The target is TrmB, a sugar-specific transcriptional regulator, and the sequence used here may be just one domain of it. The binding site combines two helical stretches with neighbouring loops, offering hydrophobic surface, polar side chains and exposed backbone.

Target sequence: MRKVDMAAVEADVWNCLNIGKEKAVSRSYISACTGCEDRTVREAIERLRKEKAILTCTDGKGYYIAPENEEGSRAAIEWVTGQNRRAESIRASCRGAQKLISRIQQMEMDT

Starting design, a 74-residue minibinder: GKEVIVRQAEEALKELRELADAGDPEAKELLRKAGTNYEQFKAKPAEDLTPSERRMMTNIIKLIRDFLKEKRAQ

The binder's second helix faces the target's Asn18, the loop from Glu22 to Ser26, and Tyr29. Its third helix lies against the target's Cys16, Tyr29, Ala32 and Cys33. Each round makes one substitution in the working design, the best so far, and is compared with it. All structures and outcomes are computed, and none has been confirmed by experiment.

The first round changes lysine 33 to tryptophan, and predicted affinity is far lower. In the second helix, the lysine packs against the target's Val25 and Tyr29, hydrogen bonds to Ser26, and bonds through its own backbone to Tyr29. The variant cannot be placed on the target with confidence, so its contacts are unknown. A rigid double ring is plausibly too bulky for a space that holds a slender chain.

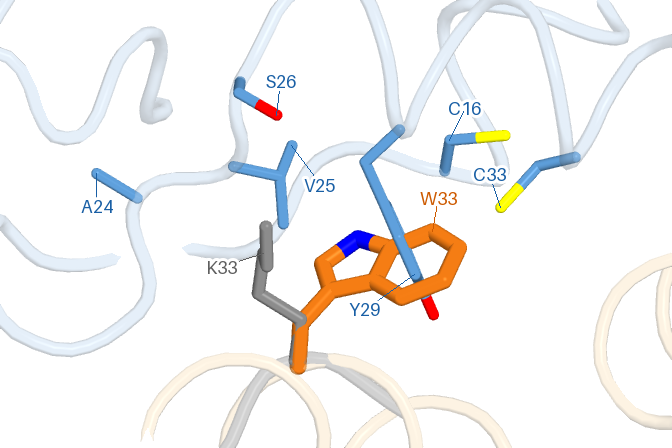
Lysine 33 to tryptophan, laid onto the earlier design's pose near target Val25, Ser26 and Tyr29, with the old side chain gray, the new one orange and target residues blue. In every panel, a dashed line is a polar contact in that particular model; only those that persist from model to model count as bonds in the text.

Further along that helix, glutamine 40 to lysine gives stronger predicted binding. The glutamine hydrogen bonds to the target's Asn18. Lysine keeps that bond, packs against Asn18, and also reaches the backbone of Asn15 and Leu17. Backbone carbonyls at the end of a helix are good partners for a positively charged amine, which probably explains the gain. Lys40 joins the working design.

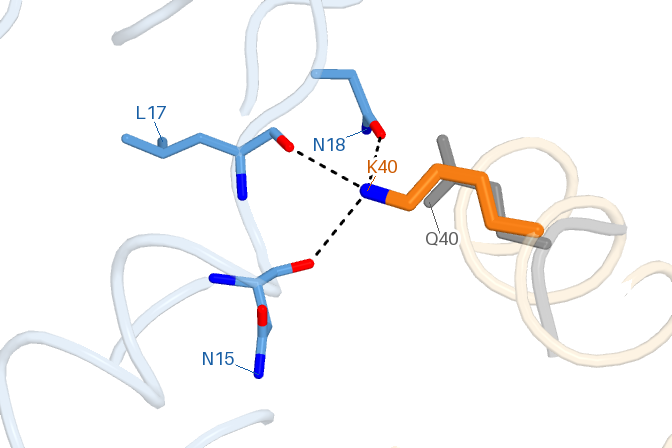
Glutamine 40 to lysine, with target Asn15, Leu17 and Asn18.

With glutamate 29 to lysine, the design comes out far behind in the prediction. This second-helix glutamate forms a salt bridge with the target's Lys61, whereas lysine finds no lasting partner. The reversal removes an attraction and may add repulsion, though this round cannot separate the two.

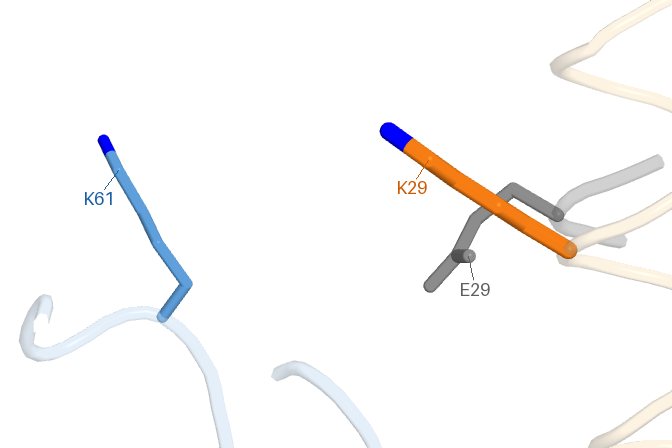
Glutamate 29 to lysine, with target Lys61.

Changing the newly installed lysine 40 to leucine makes predicted binding much weaker. Leucine only grazes the target's Asn18, and its hydrocarbon side chain cannot replace the hydrogen bonds to Asn15, Leu17 and Asn18. The binder's Thr36 also loses its packing against target Lys23. Taken with the glutamine result, this suggests that the position needs a hydrogen-bond donor with good reach.

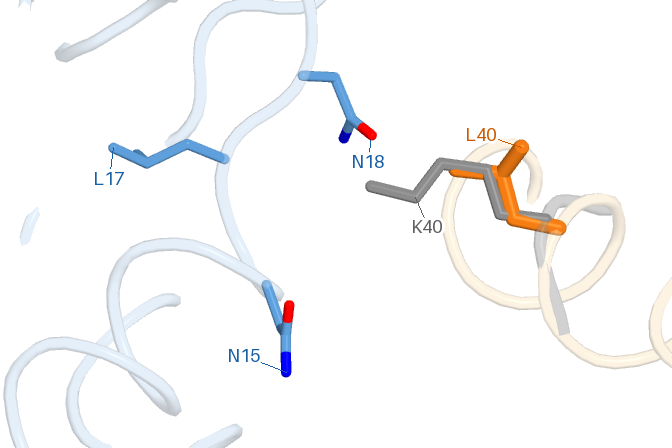
Lysine 40 to leucine, with target Asn15, Leu17 and Asn18.

In the third helix, methionine 56 to phenylalanine leaves predicted affinity much lower. Methionine fits against the target's Asn15, Cys16 and Cys33, and the ring retains Asn15 and Cys33 but loses Cys16. The backbone bonds from binder Lys33 and Ala34 to target Tyr29 also disappear. A broad, flat side chain may sit poorly here and disturb how the neighbouring helix settles.

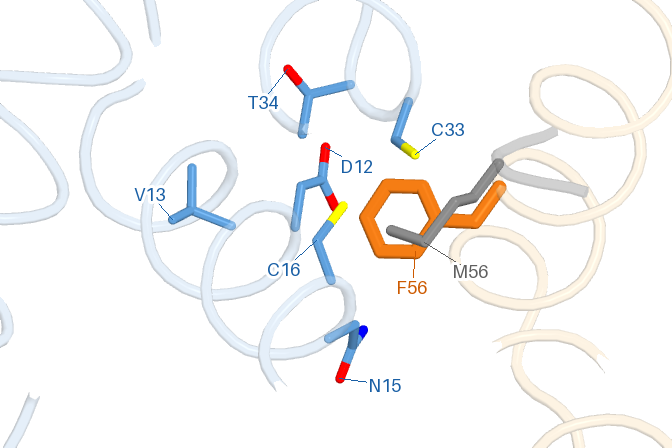
Methionine 56 to phenylalanine, with target residues including Asn15, Cys16 and Cys33.

The next round takes glutamate 29 to leucine, and predicted binding is far weaker. The salt bridge to target Lys61 goes, with nothing in its place. The binder's Arg32, Ala34 and Thr36 also lose contacts with target Ala24, Tyr29 and Lys23, respectively. Since leucine is neutral, repulsion cannot be the whole story at this position, and the missing negative charge is the likelier common cause.

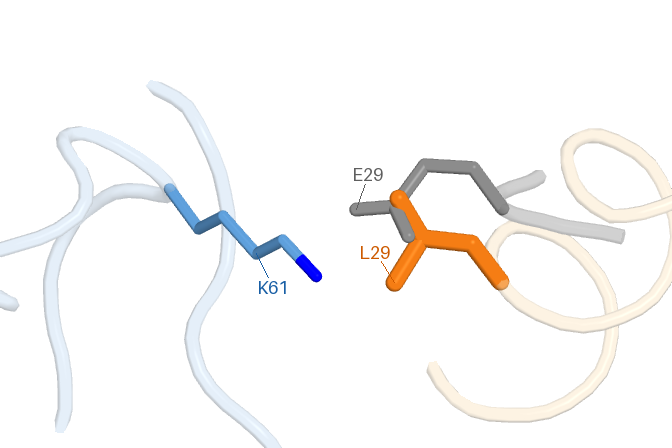
Glutamate 29 to leucine, with target Lys61.

Arginine 32 to methionine comes out a long way behind in the prediction. From the second helix, arginine hydrogen bonds to the backbone of target Glu22 and Ala24, although it also sits near the like-charged Lys61. Methionine merely packs against Glu22. The binder gains packing from Asn37 to target Cys16 and from Phe41 to target Asn15, but loses its backbone bonds to Tyr29 and the Thr36 contact with Lys23. Arginine's hold on the loop appears to outweigh any cost of its charge.

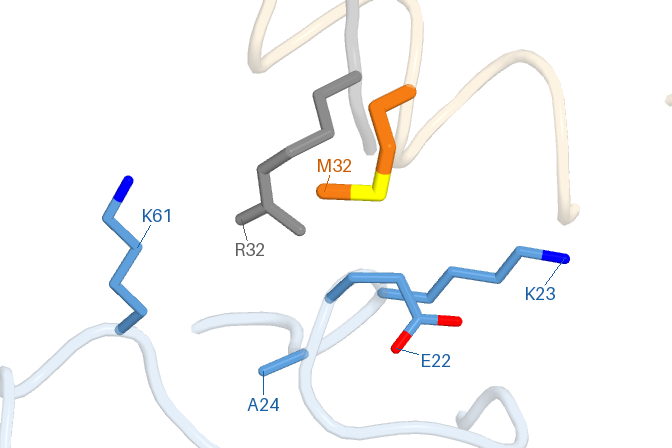
Arginine 32 to methionine, with target Glu22, Lys23, Ala24 and Lys61.

Predicted affinity is also far lower for asparagine 37 to isoleucine. In the working design, this second-helix asparagine hydrogen bonds to the backbone of target Cys16 and to Tyr29, against which it also packs. The variant yields no trustworthy model of the complex. Isoleucine's branched shape and lack of a polar group are both possible causes.

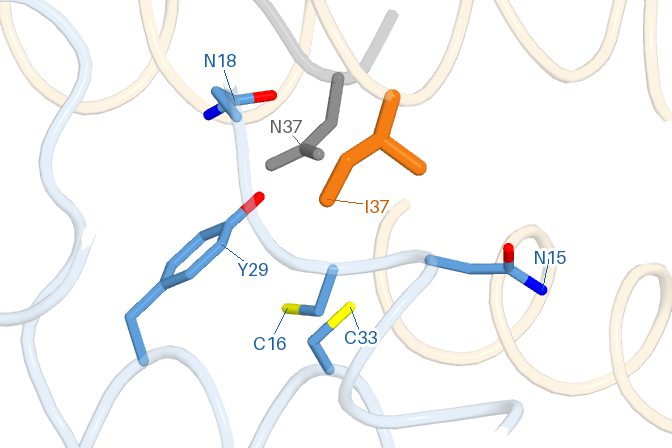
Asparagine 37 to isoleucine, with target residues including Cys16, Asn18 and Tyr29.

When the substitution is isoleucine 60 to phenylalanine, predicted binding is much weaker. The isoleucine extends from the third helix onto the target's Tyr29 and Cys33. With phenylalanine, the binder's placement is too uncertain to read contacts from. Both residues are hydrophobic, so the likely problem is too little room for the ring.

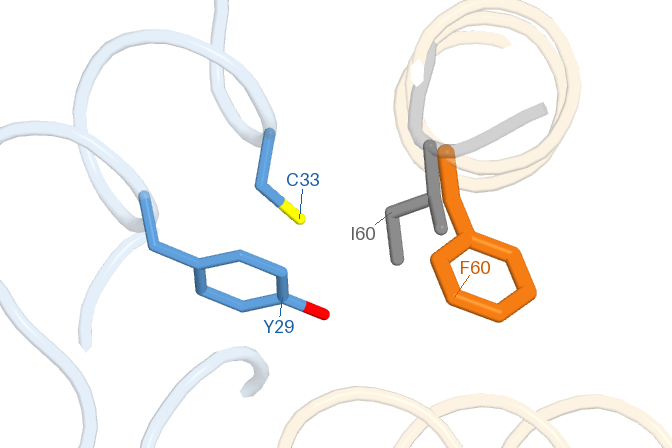
Isoleucine 60 to phenylalanine, with target Tyr29 and Cys33.

Glutamate 29 to threonine puts the design far behind in the prediction. Threonine is polar but short and uncharged, and it makes no persistent contact with the target. Positive, hydrophobic and neutral polar replacements have now all lost the bridge to target Lys61, which points to a need for the acidic group itself.

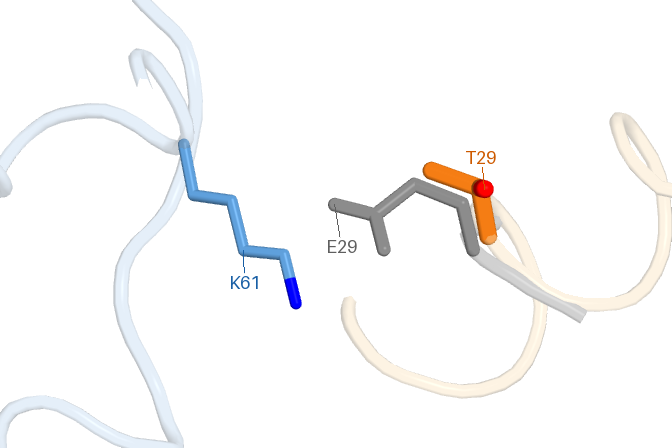
Glutamate 29 to threonine, with target Lys61.

For lysine 33 to glutamine, predicted affinity is higher. Glutamine preserves the packing against target Val25 and Tyr29, the hydrogen bond to Ser26 and the backbone bond to Tyr29. It adds a hydrogen bond to the backbone of Ser26, while the binder's Ala34 gives up its backbone bond to Tyr29. An amide can both donate and accept hydrogen bonds, and this one is slim enough to fit where tryptophan apparently does not. Gln33 is carried forward alongside Lys40.

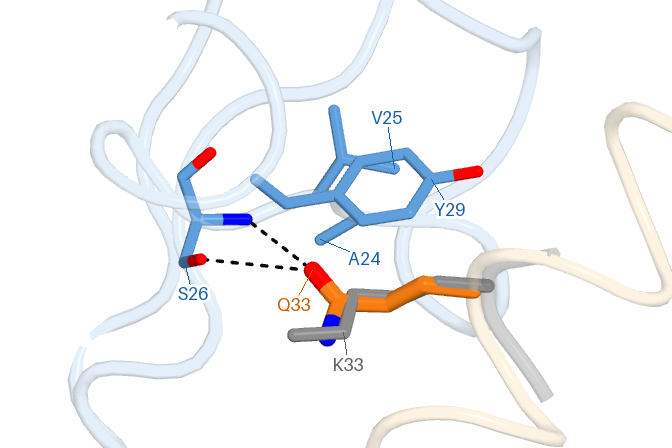
Lysine 33 to glutamine, with target Ala24, Val25, Ser26 and Tyr29.

Lysine 69 to alanine leaves predicted binding about the same. The position is late in the third helix, and neither side chain maintains contact with the target, so there is probably little to gain or lose at the interface. The working design keeps its lysine.

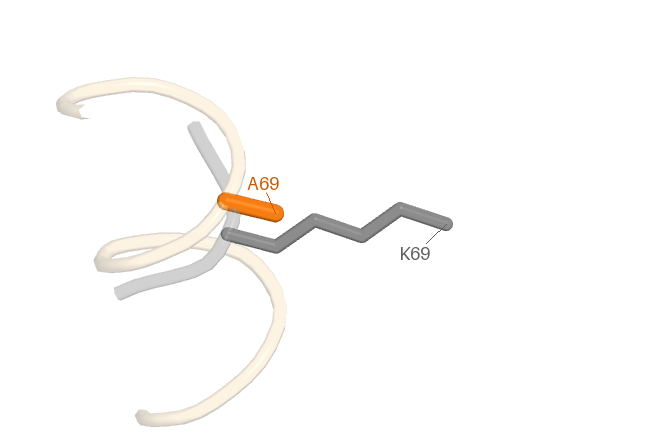
Lysine 69 to alanine, with no target residue close enough to be drawn.

A round with asparagine 37 to valine gives far weaker predicted binding. By this stage, the asparagine hydrogen bonds to the target's Asn18 as well as to Tyr29 and the Cys16 backbone. Valine keeps only the packing against Tyr29. Because it is close to asparagine in size, the lost polar bonds offer a better explanation than bulk, and one that fits isoleucine too.

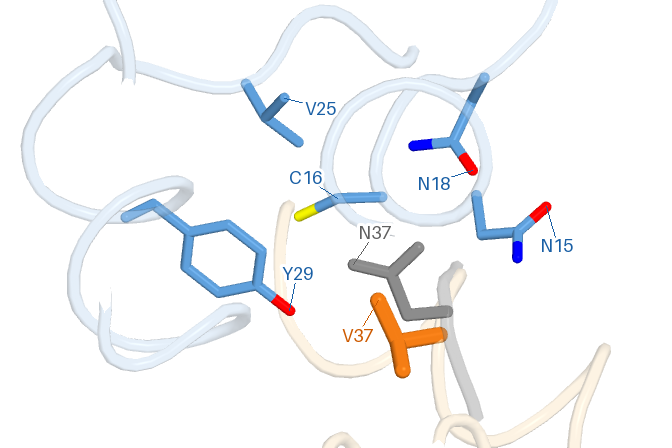
Asparagine 37 to valine, with target residues including Cys16, Asn18 and Tyr29.

Predicted affinity is lower with arginine 32 to proline. Proline cannot bond to the backbone of target Glu22 and Ala24, and it makes no other regular contact. It also tends to strain helices, yet the drop is smaller than with methionine, a difference the contacts do not explain. What both replacements share is the loss of arginine's hydrogen bonds.

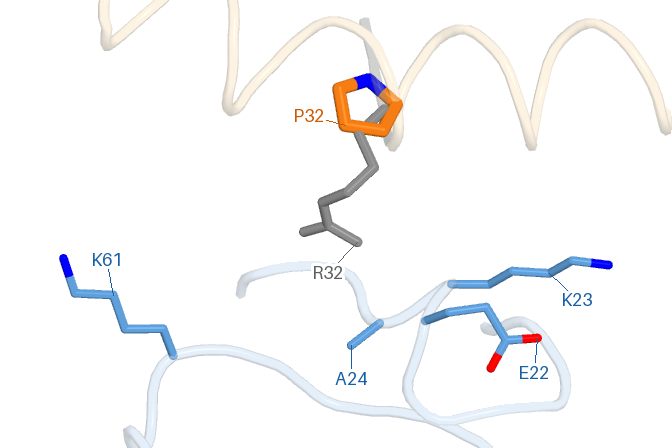
Arginine 32 to proline, with target Glu22, Lys23, Ala24 and Lys61.

Isoleucine 60 to alanine comes out roughly level in the prediction. Alanine hardly reaches the target's Tyr29 and Cys33. Nearby, binder Ala34 gains packing against Tyr29 and Met56 against target Thr34, while Gln33 loses its backbone bond to Tyr29 and Asn37 loses its Cys16 bond and Tyr29 packing. These shifts may offset one another, and the position seems to tolerate a smaller side chain more readily than a larger one. Ile60 stays.

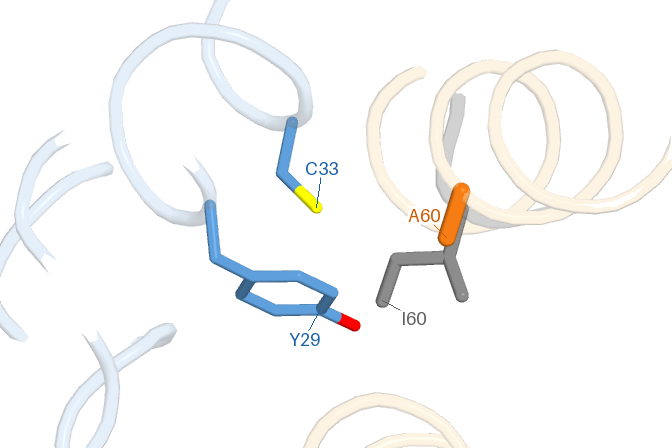
Isoleucine 60 to alanine, with target Tyr29 and Cys33.

With methionine 56 to leucine, predicted affinity is essentially unchanged. Leucine covers the same target residues, Asn15, Cys16 and Cys33, including the cysteine that phenylalanine misses. The binder's Arg55 gains a salt bridge to target Asp12, and Gln33 loses its backbone bond to Tyr29. A medium-sized, nonaromatic hydrophobic residue appears sufficient, and Met56 is retained.

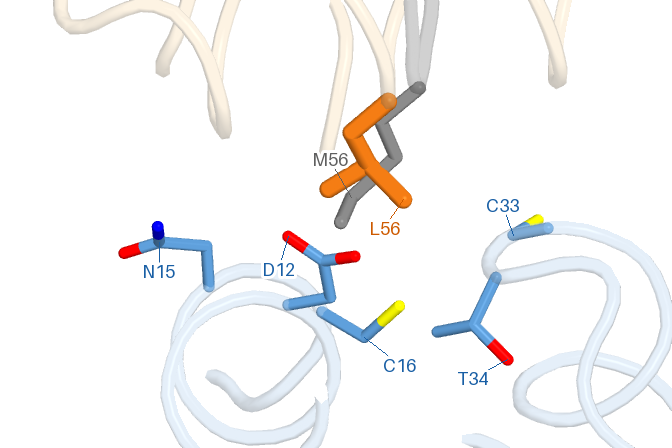
Methionine 56 to leucine, with target residues including Asn15, Cys16 and Cys33.

Glutamate 53 to aspartate makes no appreciable difference to predicted binding. The glutamate, early in the third helix, only brushes the target's Asn15, while the shorter aspartate hydrogen bonds to it. The binder's Ser52 also gains a bond to Asn15, and Arg55 a salt bridge to target Asp12. Extra polar contacts may bring little where they must compete with water, and the substitution is not kept.

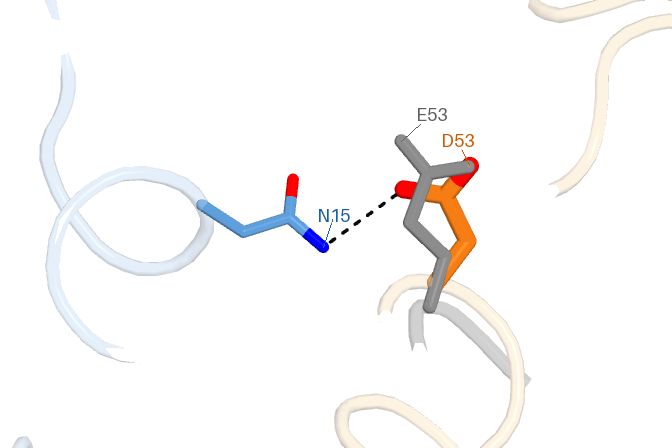
Glutamate 53 to aspartate, with target Asn15.

The best design overall carries two substitutions, glutamine 40 to lysine and lysine 33 to glutamine. It comes out ahead of the starting design in the prediction, and its interface is modelled with confidence.

Final sequence: GKEVIVRQAEEALKELRELADAGDPEAKELLRQAGTNYEKFKAKPAEDLTPSERRMMTNIIKLIRDFLKEKRAQ

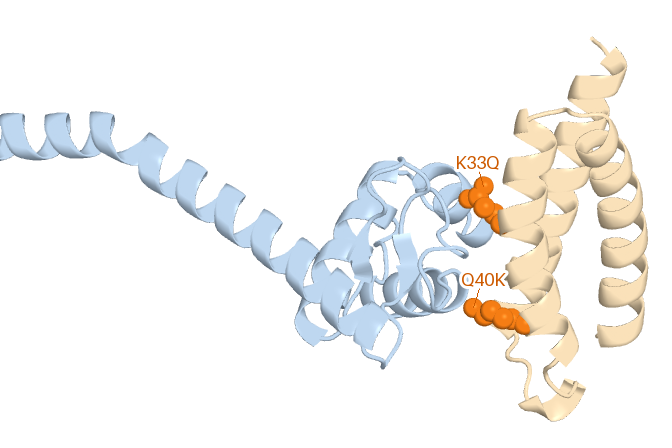
The whole final complex, with the target pale blue, the binder pale orange and the side chains that differ from the start as orange spheres.

Against this target, the predictions favor a second helix rich in well-placed polar groups. Binder Arg32 holds the backbone of target Glu22 and Ala24, and a slim amide at position 33 bonds to Ser26 while packing against Val25 and Tyr29. Asn37 links the target's Cys16, Asn18 and Tyr29, and a long, positively charged donor at position 40 reaches Asn15, Leu17 and Asn18. Glutamate is also favored at binder position 29, with the caveat that its salt bridge to target Lys61 is not among the final model's steady contacts.

On the third helix, the predictions favor modest hydrophobic side chains over the target's Cys16, Tyr29 and Cys33: methionine or leucine at position 56, and isoleucine or even alanine at 60. Binder Leu30, Thr36, Ser52, Asn59 and Leu63 also touch the target but remain untested, while the changes tried at 53 and 69 matter little. The predictions argue against aromatic bulk at binder positions 33, 56 and 60, against removing the negative charge at 29, and against trading the hydrogen-bonding side chains at 32, 37 and 40 for nonpolar ones.